The target was an ASCH domain-containing protein.

Target sequence: MTPQEMWNIYKQINPSIGDEIDAWAFGVEADLLADLVLRGEKTATASAYDLYTVEDEPLPQEGTFDVILDSQNQAVCIVEITKVSVQPFHQVSVDHAFKEGEGDKSLAYWRQVHEEFFTEWLEEAGLTFTPDSKVVLEEFRKVYPL

Starting antibody Fv, with the heavy chain (HC) and light chain (LC) each numbered sequentially: VH: DVQLQESGPSLVKPSQTLSLTCSVTGDEKKIFRLSWIRKFPGNRLEYMGYVEAQRKPYYNPSLKSRISITRDTSKNQYYLDLNSVTTEDTATYYCANPLNNYWGQGTLVTVSA VL: DIVLTQSPATLSVTPGNSVSLSCRASQSIPRNLHWYQQKSHESPRLLIKAASELVSGIPSRFSGSGSGTDFTLSINSVETEDFGMYFCQQNQGSLRTFGGGTKLEIK

Predicted structure:
């Protein structure tokens, strides 16, 4: 199913969504993480704040809808963004790590994995990751399939 | 400064794959998102897609499964593959980081029997 | 898709006069609208980002305004090097889109 096909189906259920489709796949483990979202085990994600600002990209906005894609760019589900916050990496909470649903859901696991990703991704952009580096935290809920 | 340069064939036959390379030189660490944009005859621009660090590449849905954008950071190169081309794919192809005003010179690709 | 509609399609102006170019979005895109110039046989050049931020090195006779759905590029006292195509582009959604362009030509 394409993102457009899934969006059109969901728009019949929720006519208030617009015509712009925000569709994306997770940068690592795209199939696994999309399945966790589909099953309701993953209700949050994190991204590097600095990569939004150097490109003049808008931050995610509460109340918007995203199509989550698999590794083949096929639509898996639609989520509604329910909360967006920006904070230093070292301040990310145990509650957020649990909502990310990854591994054993612990803060220690979350920090280890995300420190590795953010270090690599910021370095590719000529930036340096530190515990003070800001992250964009999103919370969301799956709205389709019902 | 950063310089972008497209390279690849100027003529491709229908049903073949169009393959282009974007080479990044200079201060290549300033390129963290690379986009492919094409200009059709008649001055219409189309944003084809982009690759970035945090997510898988994004592709314009109008290109469906025909498009692939990849990178090799060890070579500072980015690639565009467009499968099953038709004469409607005749355009000037740019690699770019548009919001930092880095553009290649563009390469005209003609799709013709 | 967010459709950007540029008007007029062609604008004829005598050098020294001022002009305004319109870009309208099919849905709200706050200030996520950017303006490019493209002269014949050249790559596009960024003029204005985020609706109104003049890019370094662009002459101050260029300015941008608007938010939401209605955006304007203004050129005070058009110079002969200003003739060419002008495009708006949005990055609100995952799919980036361009407007159809306005051709600025000598009257």
């Amino acid at each position: 199913m394409t993102p457009q096909e899934m969006w059109n189906i969901y728009k019949q259920i929720n006519p208030s969504i617009g015509d712009e489709i925000d569709a994306w796949a997770f940068g690592v483990e795209a199939d696994l993480l999309a399945d966790l979202v589909l099953r309701g085990e993953k209700t949050a994600t994190a991204s590097a704040y600095d990569l939004y600002t150097v490109e003049d990209e808008p931050l995610p906005q509460e109340g918007t809808f995203d199509v989550i894609l698999d590794s083949q760019n096929q639509a898996v589900c639609i989520v509604e963004i329910t909360k967006v916050s920006v904070q230093p990496f070292h301040q990310v909470s145990v509650d957020h790590a649990f909502k990310e649903g990854e591994g054993d859901k612990s803060l220690a696991y979350w920090r280890q994995v995300h420190e590795e990703f953010f270090t690599e991704w910021l370095e590719e952009a000529g930036l340096t990751f530190t515990p003070d580096s800001k992250v964009v935290l999103e919370e969301f809920r799956k709205v389709y399939p019902l | 400064d950063v310089q972008l340069q497209e390279s690849g064939p100027s003529l491709v036959k229908p049903s073949q794959t169009l393959s282009l390379t974007c080479s990044v030189t200079g201060d290549e660490k300033k390129i963290f998102r690379l986009s492919w944009i094409r200009k059709f005859p008649g001055n219409r621009l189309e944003y084809m897609g982009y690759v970035e660090a945090q997510r898988k590449p994004y592709y314009n849905p109008s290109l469906k499964s025909r498009i692939s954008i990849t990178r090799d950071t060890s070579k500072n190169q980015y690639y565009l593959d467009l499968n099953s081309v038709t004469t409607e794919d005749t355009a000037t192809y740019y690699c770019a980081n548009p919001l930092n005003n880095y553009w290649g010179q563009g390469t005209l690709v003609t799709v013709s029997a | 898709d967010i459709v950007l509609t540029q008007s007029p399609a062609t604008l004829s102006v005598t050098p020294g006069n001022s002009v305004s170019l319109s870009c309208r979005a099919s849905q709200s895109i706050p200030r996520n609208l950017h303006w490019y110039q493209q002269k014949s046989h050249e790559s596009p050049r960024l003029l204005i980002k985020a609706a109104s931020e003049l890019v370094s090195g662009i002459p101050s006779r260029f300015s941008g305004s608007g938010s939401g759905t209605d955006f304007t590029l203004s050129i005070n006292s058009v110079e002969t090097e200003d003739f060419g195509m002008y495009f708006c582009q949005q990055n609100q959604g995952s799919l980036r889109t361009f407007g159809g362009g306005t051709k600025l030509e000598i009257k």

No binding was measured; all structures and effects described here were predicted.

Given HC Lys29Glu, the first mutant was expected to fall short of the parent sequence in binding the target. The lysine, in CDR-H1, had rested against target Gly126, whereas the mutant could not be placed reliably. A new negative charge may have been unwelcome near target Glu123 and Glu124.

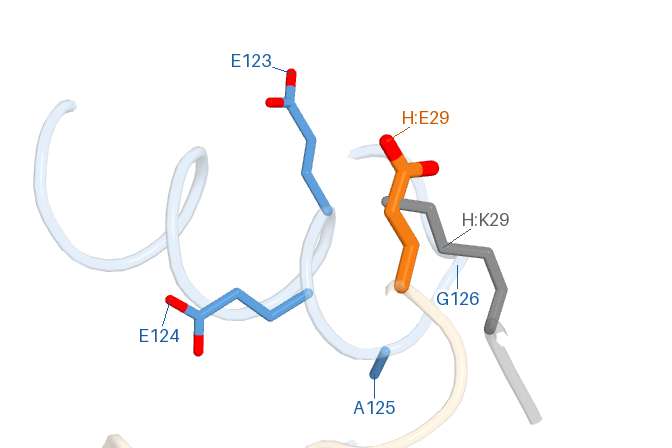
HC Lys29Glu near target Glu123, Glu124 and Gly126, with the old side chain gray, the new one orange and target residues blue. Throughout, dashed lines are the polar contacts of just the one model drawn; the text goes by what most predictions agree on, which may be fewer bonds.

Against the parent sequence, the HC Gln54Asp mutant lost on predicted affinity. This CDR-H2 glutamine had packed against target Ser47, Ala48, Leu51 and Trp121 and hydrogen-bonded to the backbones of Gly27 and Ala48. No dependable pose emerged with aspartate. With the surrounding loop unchanged, a shorter, charged side chain probably could not reproduce that fit.

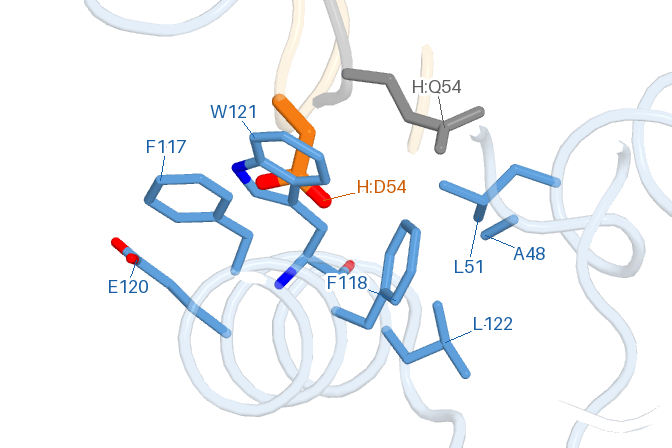
HC Gln54Asp overlaid on the parent pose, with target Ala48, Leu51 and Trp121.

Introduced together, LC Leu95Asn and Arg96Gly were a predicted setback for binding. In CDR-L3, the leucine had made no steady target contact, but the arginine had formed a salt bridge with target Glu57. The mutant's placement was uncertain. Loss of that charge pair was a plausible cause, although neither edit was tested alone.

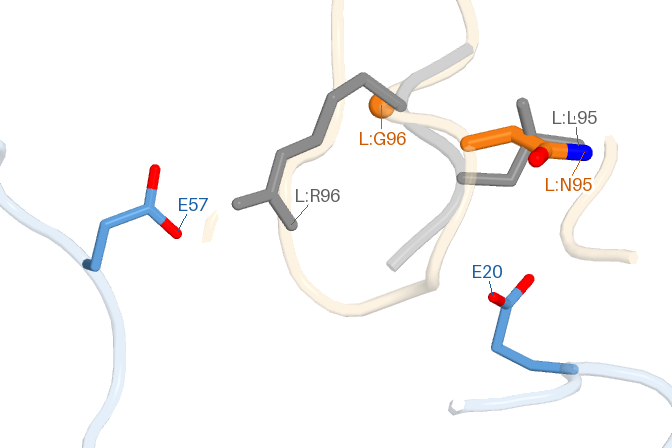
LC Leu95Asn and Arg96Gly overlaid on the parent pose, with target Glu20 and Glu57.

The mutant combining HC Arg33Gly, HC Arg55Gly and LC Asn91Gly was modelled as a weaker binder than the parent sequence. HC Arg33 had lain against target Glu55 and paired with Glu57, HC Arg55 had leaned on target Trp24, and LC Asn91 had only grazed the surface. No clear binding mode remained, perhaps because glycine both removed side-chain contacts and loosened the loops.

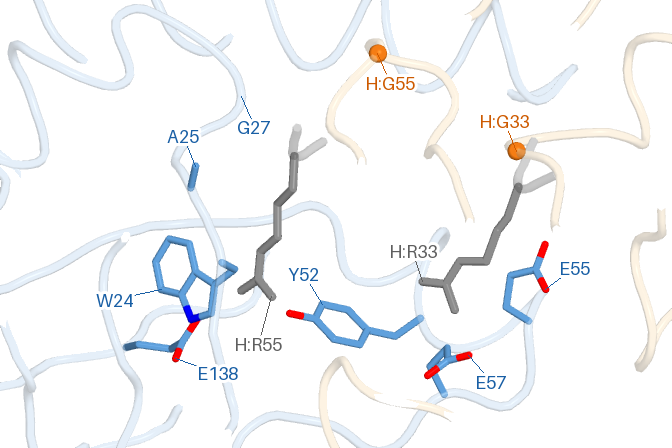
HC Arg33Gly and Arg55Gly overlaid on the parent pose, with target Trp24, Glu55 and Glu57.

With HC Gln54Asn, the mutant was expected to bind less well than the parent sequence. Asparagine preserved the amide but was a methylene shorter, and it gave no trustworthy pose. Since neutral asparagine and charged aspartate both fell short, reach toward target Ala48 and its neighbours appeared to matter in this version of the loop.

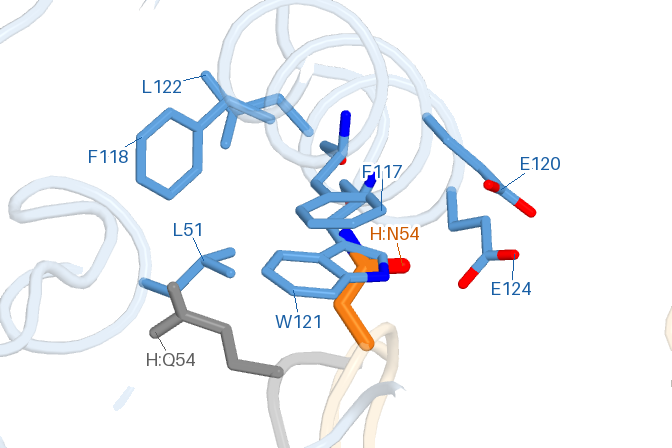
HC Gln54Asn overlaid on the parent pose, with target Leu51, Phe118 and Trp121.

Compared with the parent sequence, the mutant carrying HC Arg55Gly and LC Ser94Lys lost on computed affinity. The arginine had contacted target Trp24, and the serine had made backbone-mediated hydrogen bonds with target Asp22 and Ala23. The mutant's contacts could not be established, so either edit might have been responsible.

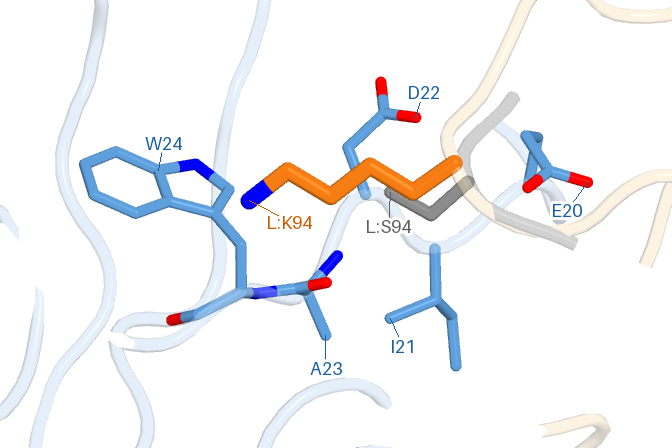
LC Ser94Lys overlaid on the parent pose, with target Asp22, Ala23 and Trp24.

Introduced alone, HC Ala53Ile was a roughly neutral change for predicted binding. Alanine had packed against target Trp121 and hydrogen-bonded to it through its own backbone. Isoleucine extended the packing to target Leu51 but lost that bond, and LC Gln27 lost its bond to the backbone of target Glu20. Gains and losses may have cancelled, and the parent sequence was retained.

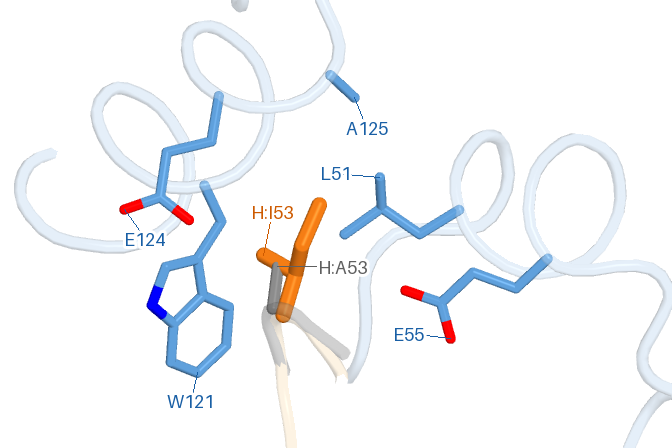
HC Ala53Ile with target Leu51, Trp121 and Ala125.

The HC Phe32His, Arg33Ser and Lys56Glu mutant was predicted to be a weaker binder than the parent sequence. The phenylalanine had covered target Val54, Glu55 and Ala125, the arginine had paired with target Glu57, and the lysine had touched target Ala25 and Ala30. The mutant lacked a reliable pose. Together, reduced hydrophobicity and a more negative charge probably suited this acidic surface poorly.

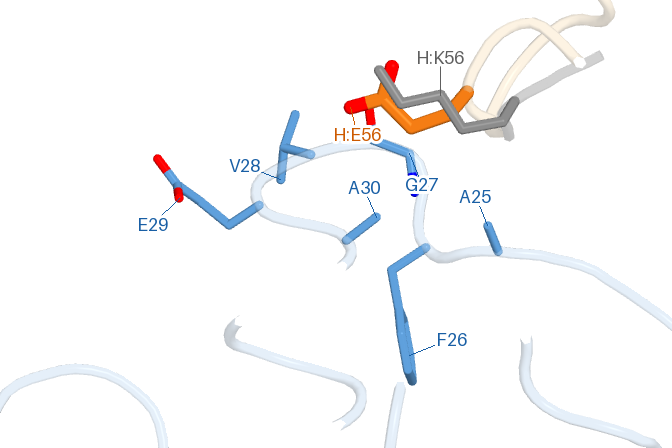
HC Lys56Glu with target Ala25, Glu29 and Ala30.

Given HC Ala53Val, Gln54Asp and Pro57Thr, the mutant was expected to surpass the parent sequence in binding, and it became the new parent. The pose shifted. Valine only brushed target Leu51 and Trp121, while aspartate packed against both without glutamine's hydrogen bonds. Threonine lay loosely along target Ala23 to Ala25, whereas proline had skimmed Asn73.

Elsewhere, HC Phe32 reached target Leu127, HC Arg33 exchanged packing on target Glu55 for a bond to the Leu51 backbone, HC Arg55 moved from target Trp24 to Gly27, and HC Lys56 left target Ala25. Because HC Gln54Asp alone had been unfavorable, its effect apparently depended on the accompanying edits, perhaps through this repositioning.

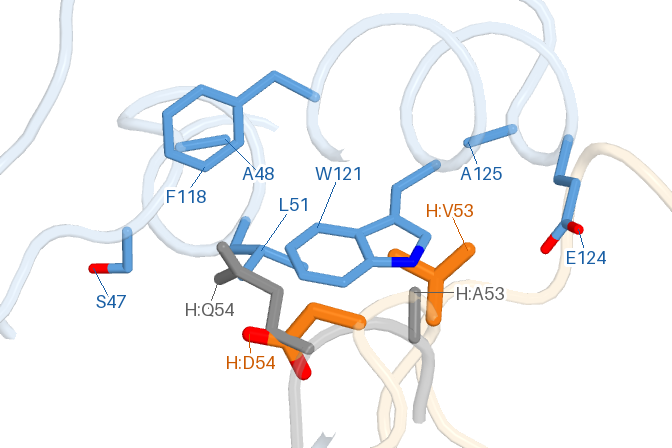
HC Ala53Val and Gln54Asp with target Ala48, Leu51 and Trp121.

Against the new parent sequence, the HC Lys56Arg mutant won on predicted affinity and was carried forward. Lysine had contacted target Trp24, while arginine spanned both Trp24 and Phe26. Its longer side chain and flat guanidinium group probably suited this aromatic patch better.

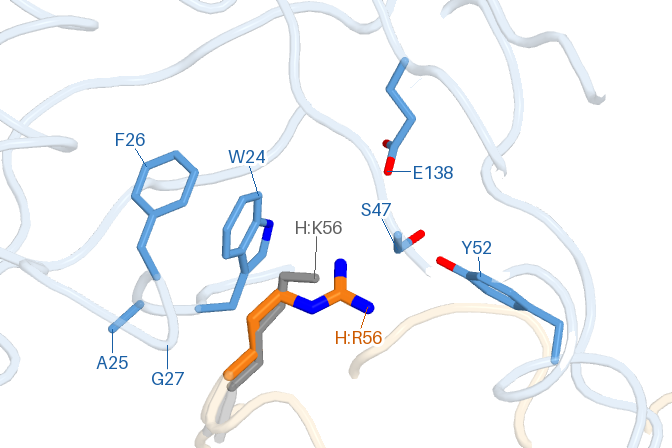
HC Lys56Arg with target Trp24 and Phe26.

Introduced into this binder, HC Tyr58Gly was a large setback for modelled binding. The tyrosine had packed against target Trp24, which glycine scarcely reached. HC Arg56 also lost target Phe26, and HC Arg33 lost its bonds to target Leu51 and Glu55. New bonds from LC Lys49 and Asn91 to target Asp56 did not compensate, suggesting that the ring helped seat the heavy chain.

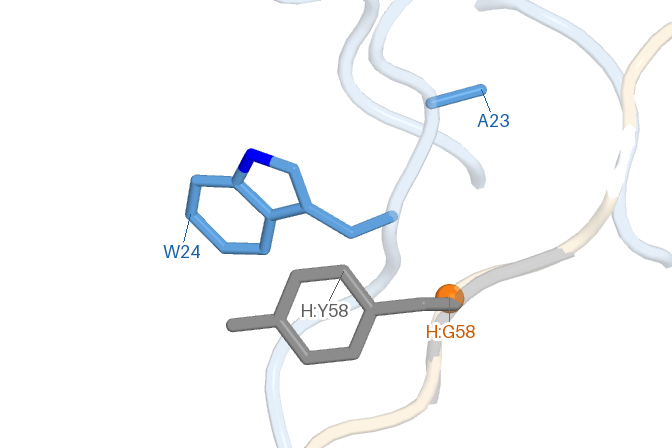
HC Tyr58Gly with target Ala23 and Trp24.

The LC Asn32Ser and Gly93Pro mutant was computed to be a far weaker binder than the parent sequence. The asparagine had rested on target Pro58, and the glycine had lightly touched target Glu20 and Asp22. No convincing pose was found. Serine may have been too short, or proline may have distorted CDR-L3.

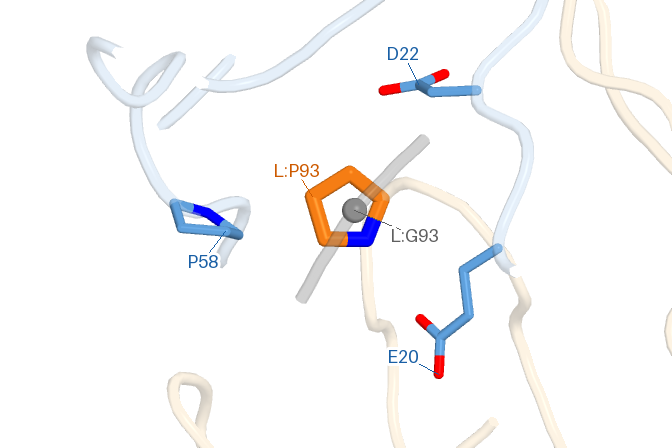
LC Gly93Pro with target Glu20, Asp22 and Pro58.

Given HC Tyr58Trp, the mutant was expected to fall far short of the parent sequence in binding. Tyrosine's contact with target Trp24 gave way to an ill-defined complex. As both glycine and the bulkier tryptophan fared badly, the site seemed to require something close to tyrosine's size and shape.

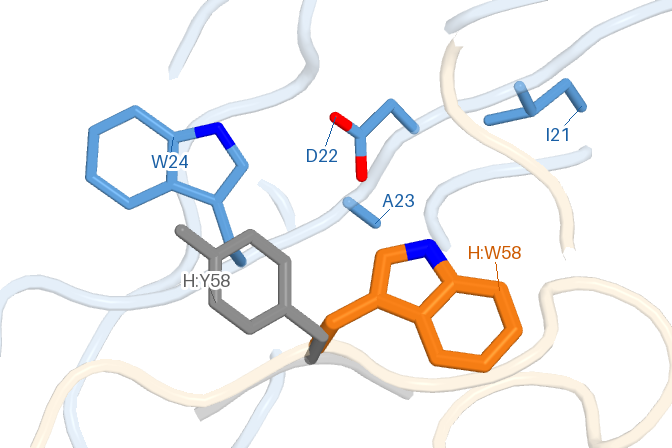
HC Tyr58Trp with target Ile21 to Trp24.

Against the parent sequence, the LC Lys49Thr and Gln92Val mutant lost heavily on predicted affinity. The lysine had been in only marginal contact with target Glu55 and Asp56, as had the glutamine with target Pro58 and Gln61, and the mutant's pose was unresolved. These slight contacts did not explain so large a loss, although removing a positive charge may have contributed.

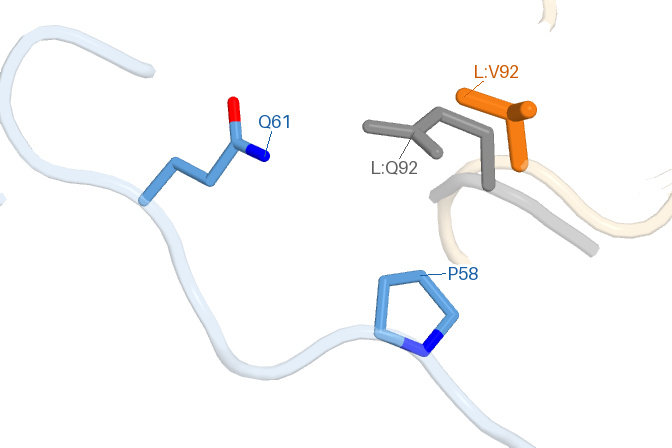
LC Gln92Val with target Pro58 and Gln61.

Introduced together, HC Leu99Ala and LC Ser94Arg were an improvement for predicted binding, and both were kept. In CDR-H3, alanine settled against target Glu55, which leucine had hardly touched. The arginine preserved serine's packing and backbone hydrogen bond with target Asp22 and added a salt bridge to Glu138. LC Lys49 also paired with target Asp56, and the LC Gly93 backbone bonded to target Glu20. Closer fit and better charge pairing may both have helped.

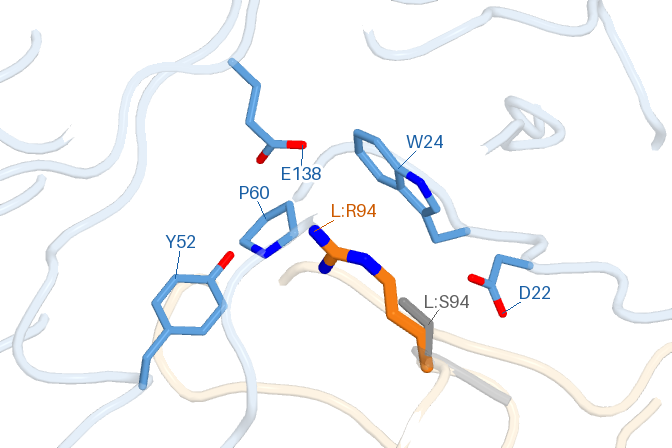
LC Ser94Arg with target Asp22, Trp24 and Glu138.

The HC Phe32Tyr and Arg33Pro mutant was modelled as a far weaker binder than the parent sequence. The phenylalanine had contacted target Val54, Glu55, Ala125 and Leu127, while the arginine had bonded to the target Leu51 backbone, paired with Glu55 and lain against Glu57. Their replacements packed only against Glu55. HC Glu52 also came close to that like-charged target residue, and HC Thr57 lost its backbone bond to target Ala25. Lost packing and charge repulsion probably outweighed a new bond from HC Tyr50 to target Glu57.

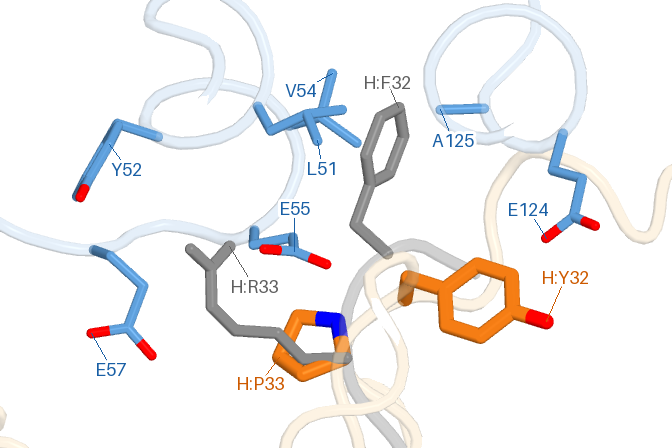
HC Phe32Tyr and Arg33Pro with target Val54, Glu55, Glu57 and Ala125.

Given HC Tyr59Val and LC Arg96Lys, the mutant was expected to surpass the parent sequence in binding, and it was adopted. Valine kept the backbone hydrogen bond with target Ala23 but gave up tyrosine's packing against Leu69 and Asn73. Lysine preserved the salt bridge to target Glu57. HC Val53 gained packing against target Trp121, and HC Arg33 traded its bond to target Leu51 and packing on Glu57 for packing on Glu55 and a salt bridge to Glu57. HC Asn100 lost a bond to target Glu55. These mixed changes offered no single explanation for the gain.

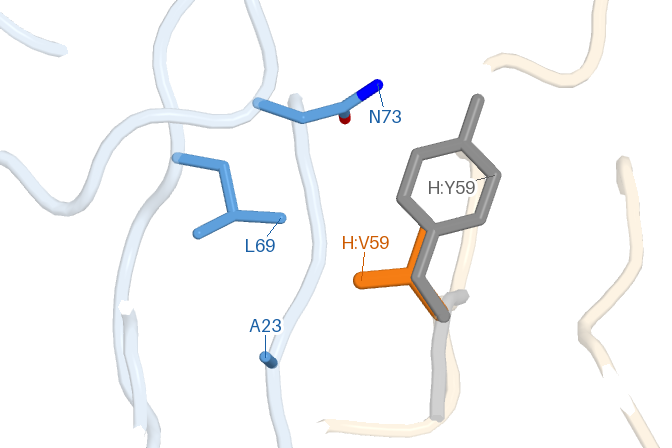
HC Tyr59Val with target Ala23, Leu69 and Asn73.

This mutant was the best design overall, with a confidently modelled interface and far better predicted binding than the start. It carried HC Ala53Val, Gln54Asp, Lys56Arg, Pro57Thr, Tyr59Val and Leu99Ala, together with LC Ser94Arg and Arg96Lys.

Final sequence: VH: DVQLQESGPSLVKPSQTLSLTCSVTGDEKKIFRLSWIRKFPGNRLEYMGYVEVDRRTYVNPSLKSRISITRDTSKNQYYLDLNSVTTEDTATYYCANPANNYWGQGTLVTVSA VL: DIVLTQSPATLSVTPGNSVSLSCRASQSIPRNLHWYQQKSHESPRLLIKAASELVSGIPSRFSGSGSGTDFTLSINSVETEDFGMYFCQQNQGRLKTFGGGTKLEIK

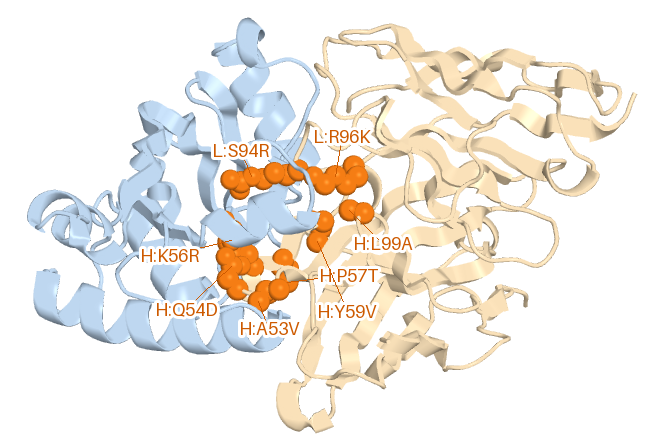
The final complex, with the target pale blue, the binder pale orange and side chains that differ from the start as orange spheres.

Overall, the predictions favored positive side chains facing the target's acidic residues: HC Arg33 at target Glu55 and Glu57, HC Arg55 and Arg71 at target Glu124, LC Lys49 at target Asp56, LC Arg94 at target Asp66 and Glu138, and lysine or arginine at LC position 96 opposite target Glu57. They also favored HC Arg56 and Tyr58 against target Trp24, with the backbones of HC Thr57 and Val59 bonded to those of target Ala25 and Ala23. HC Phe32 supplied nonpolar contact with target Ala125, and HC Val53 and Asp54 covered target Leu51 and Trp121.

The predictions argued against glycine or tryptophan at HC position 58, glutamate at HC position 29, and shortening HC Gln54 without accompanying loop edits. They also disfavored removing positive charges or placing glycine or proline in the contact loops, although most of that evidence came from combined edits.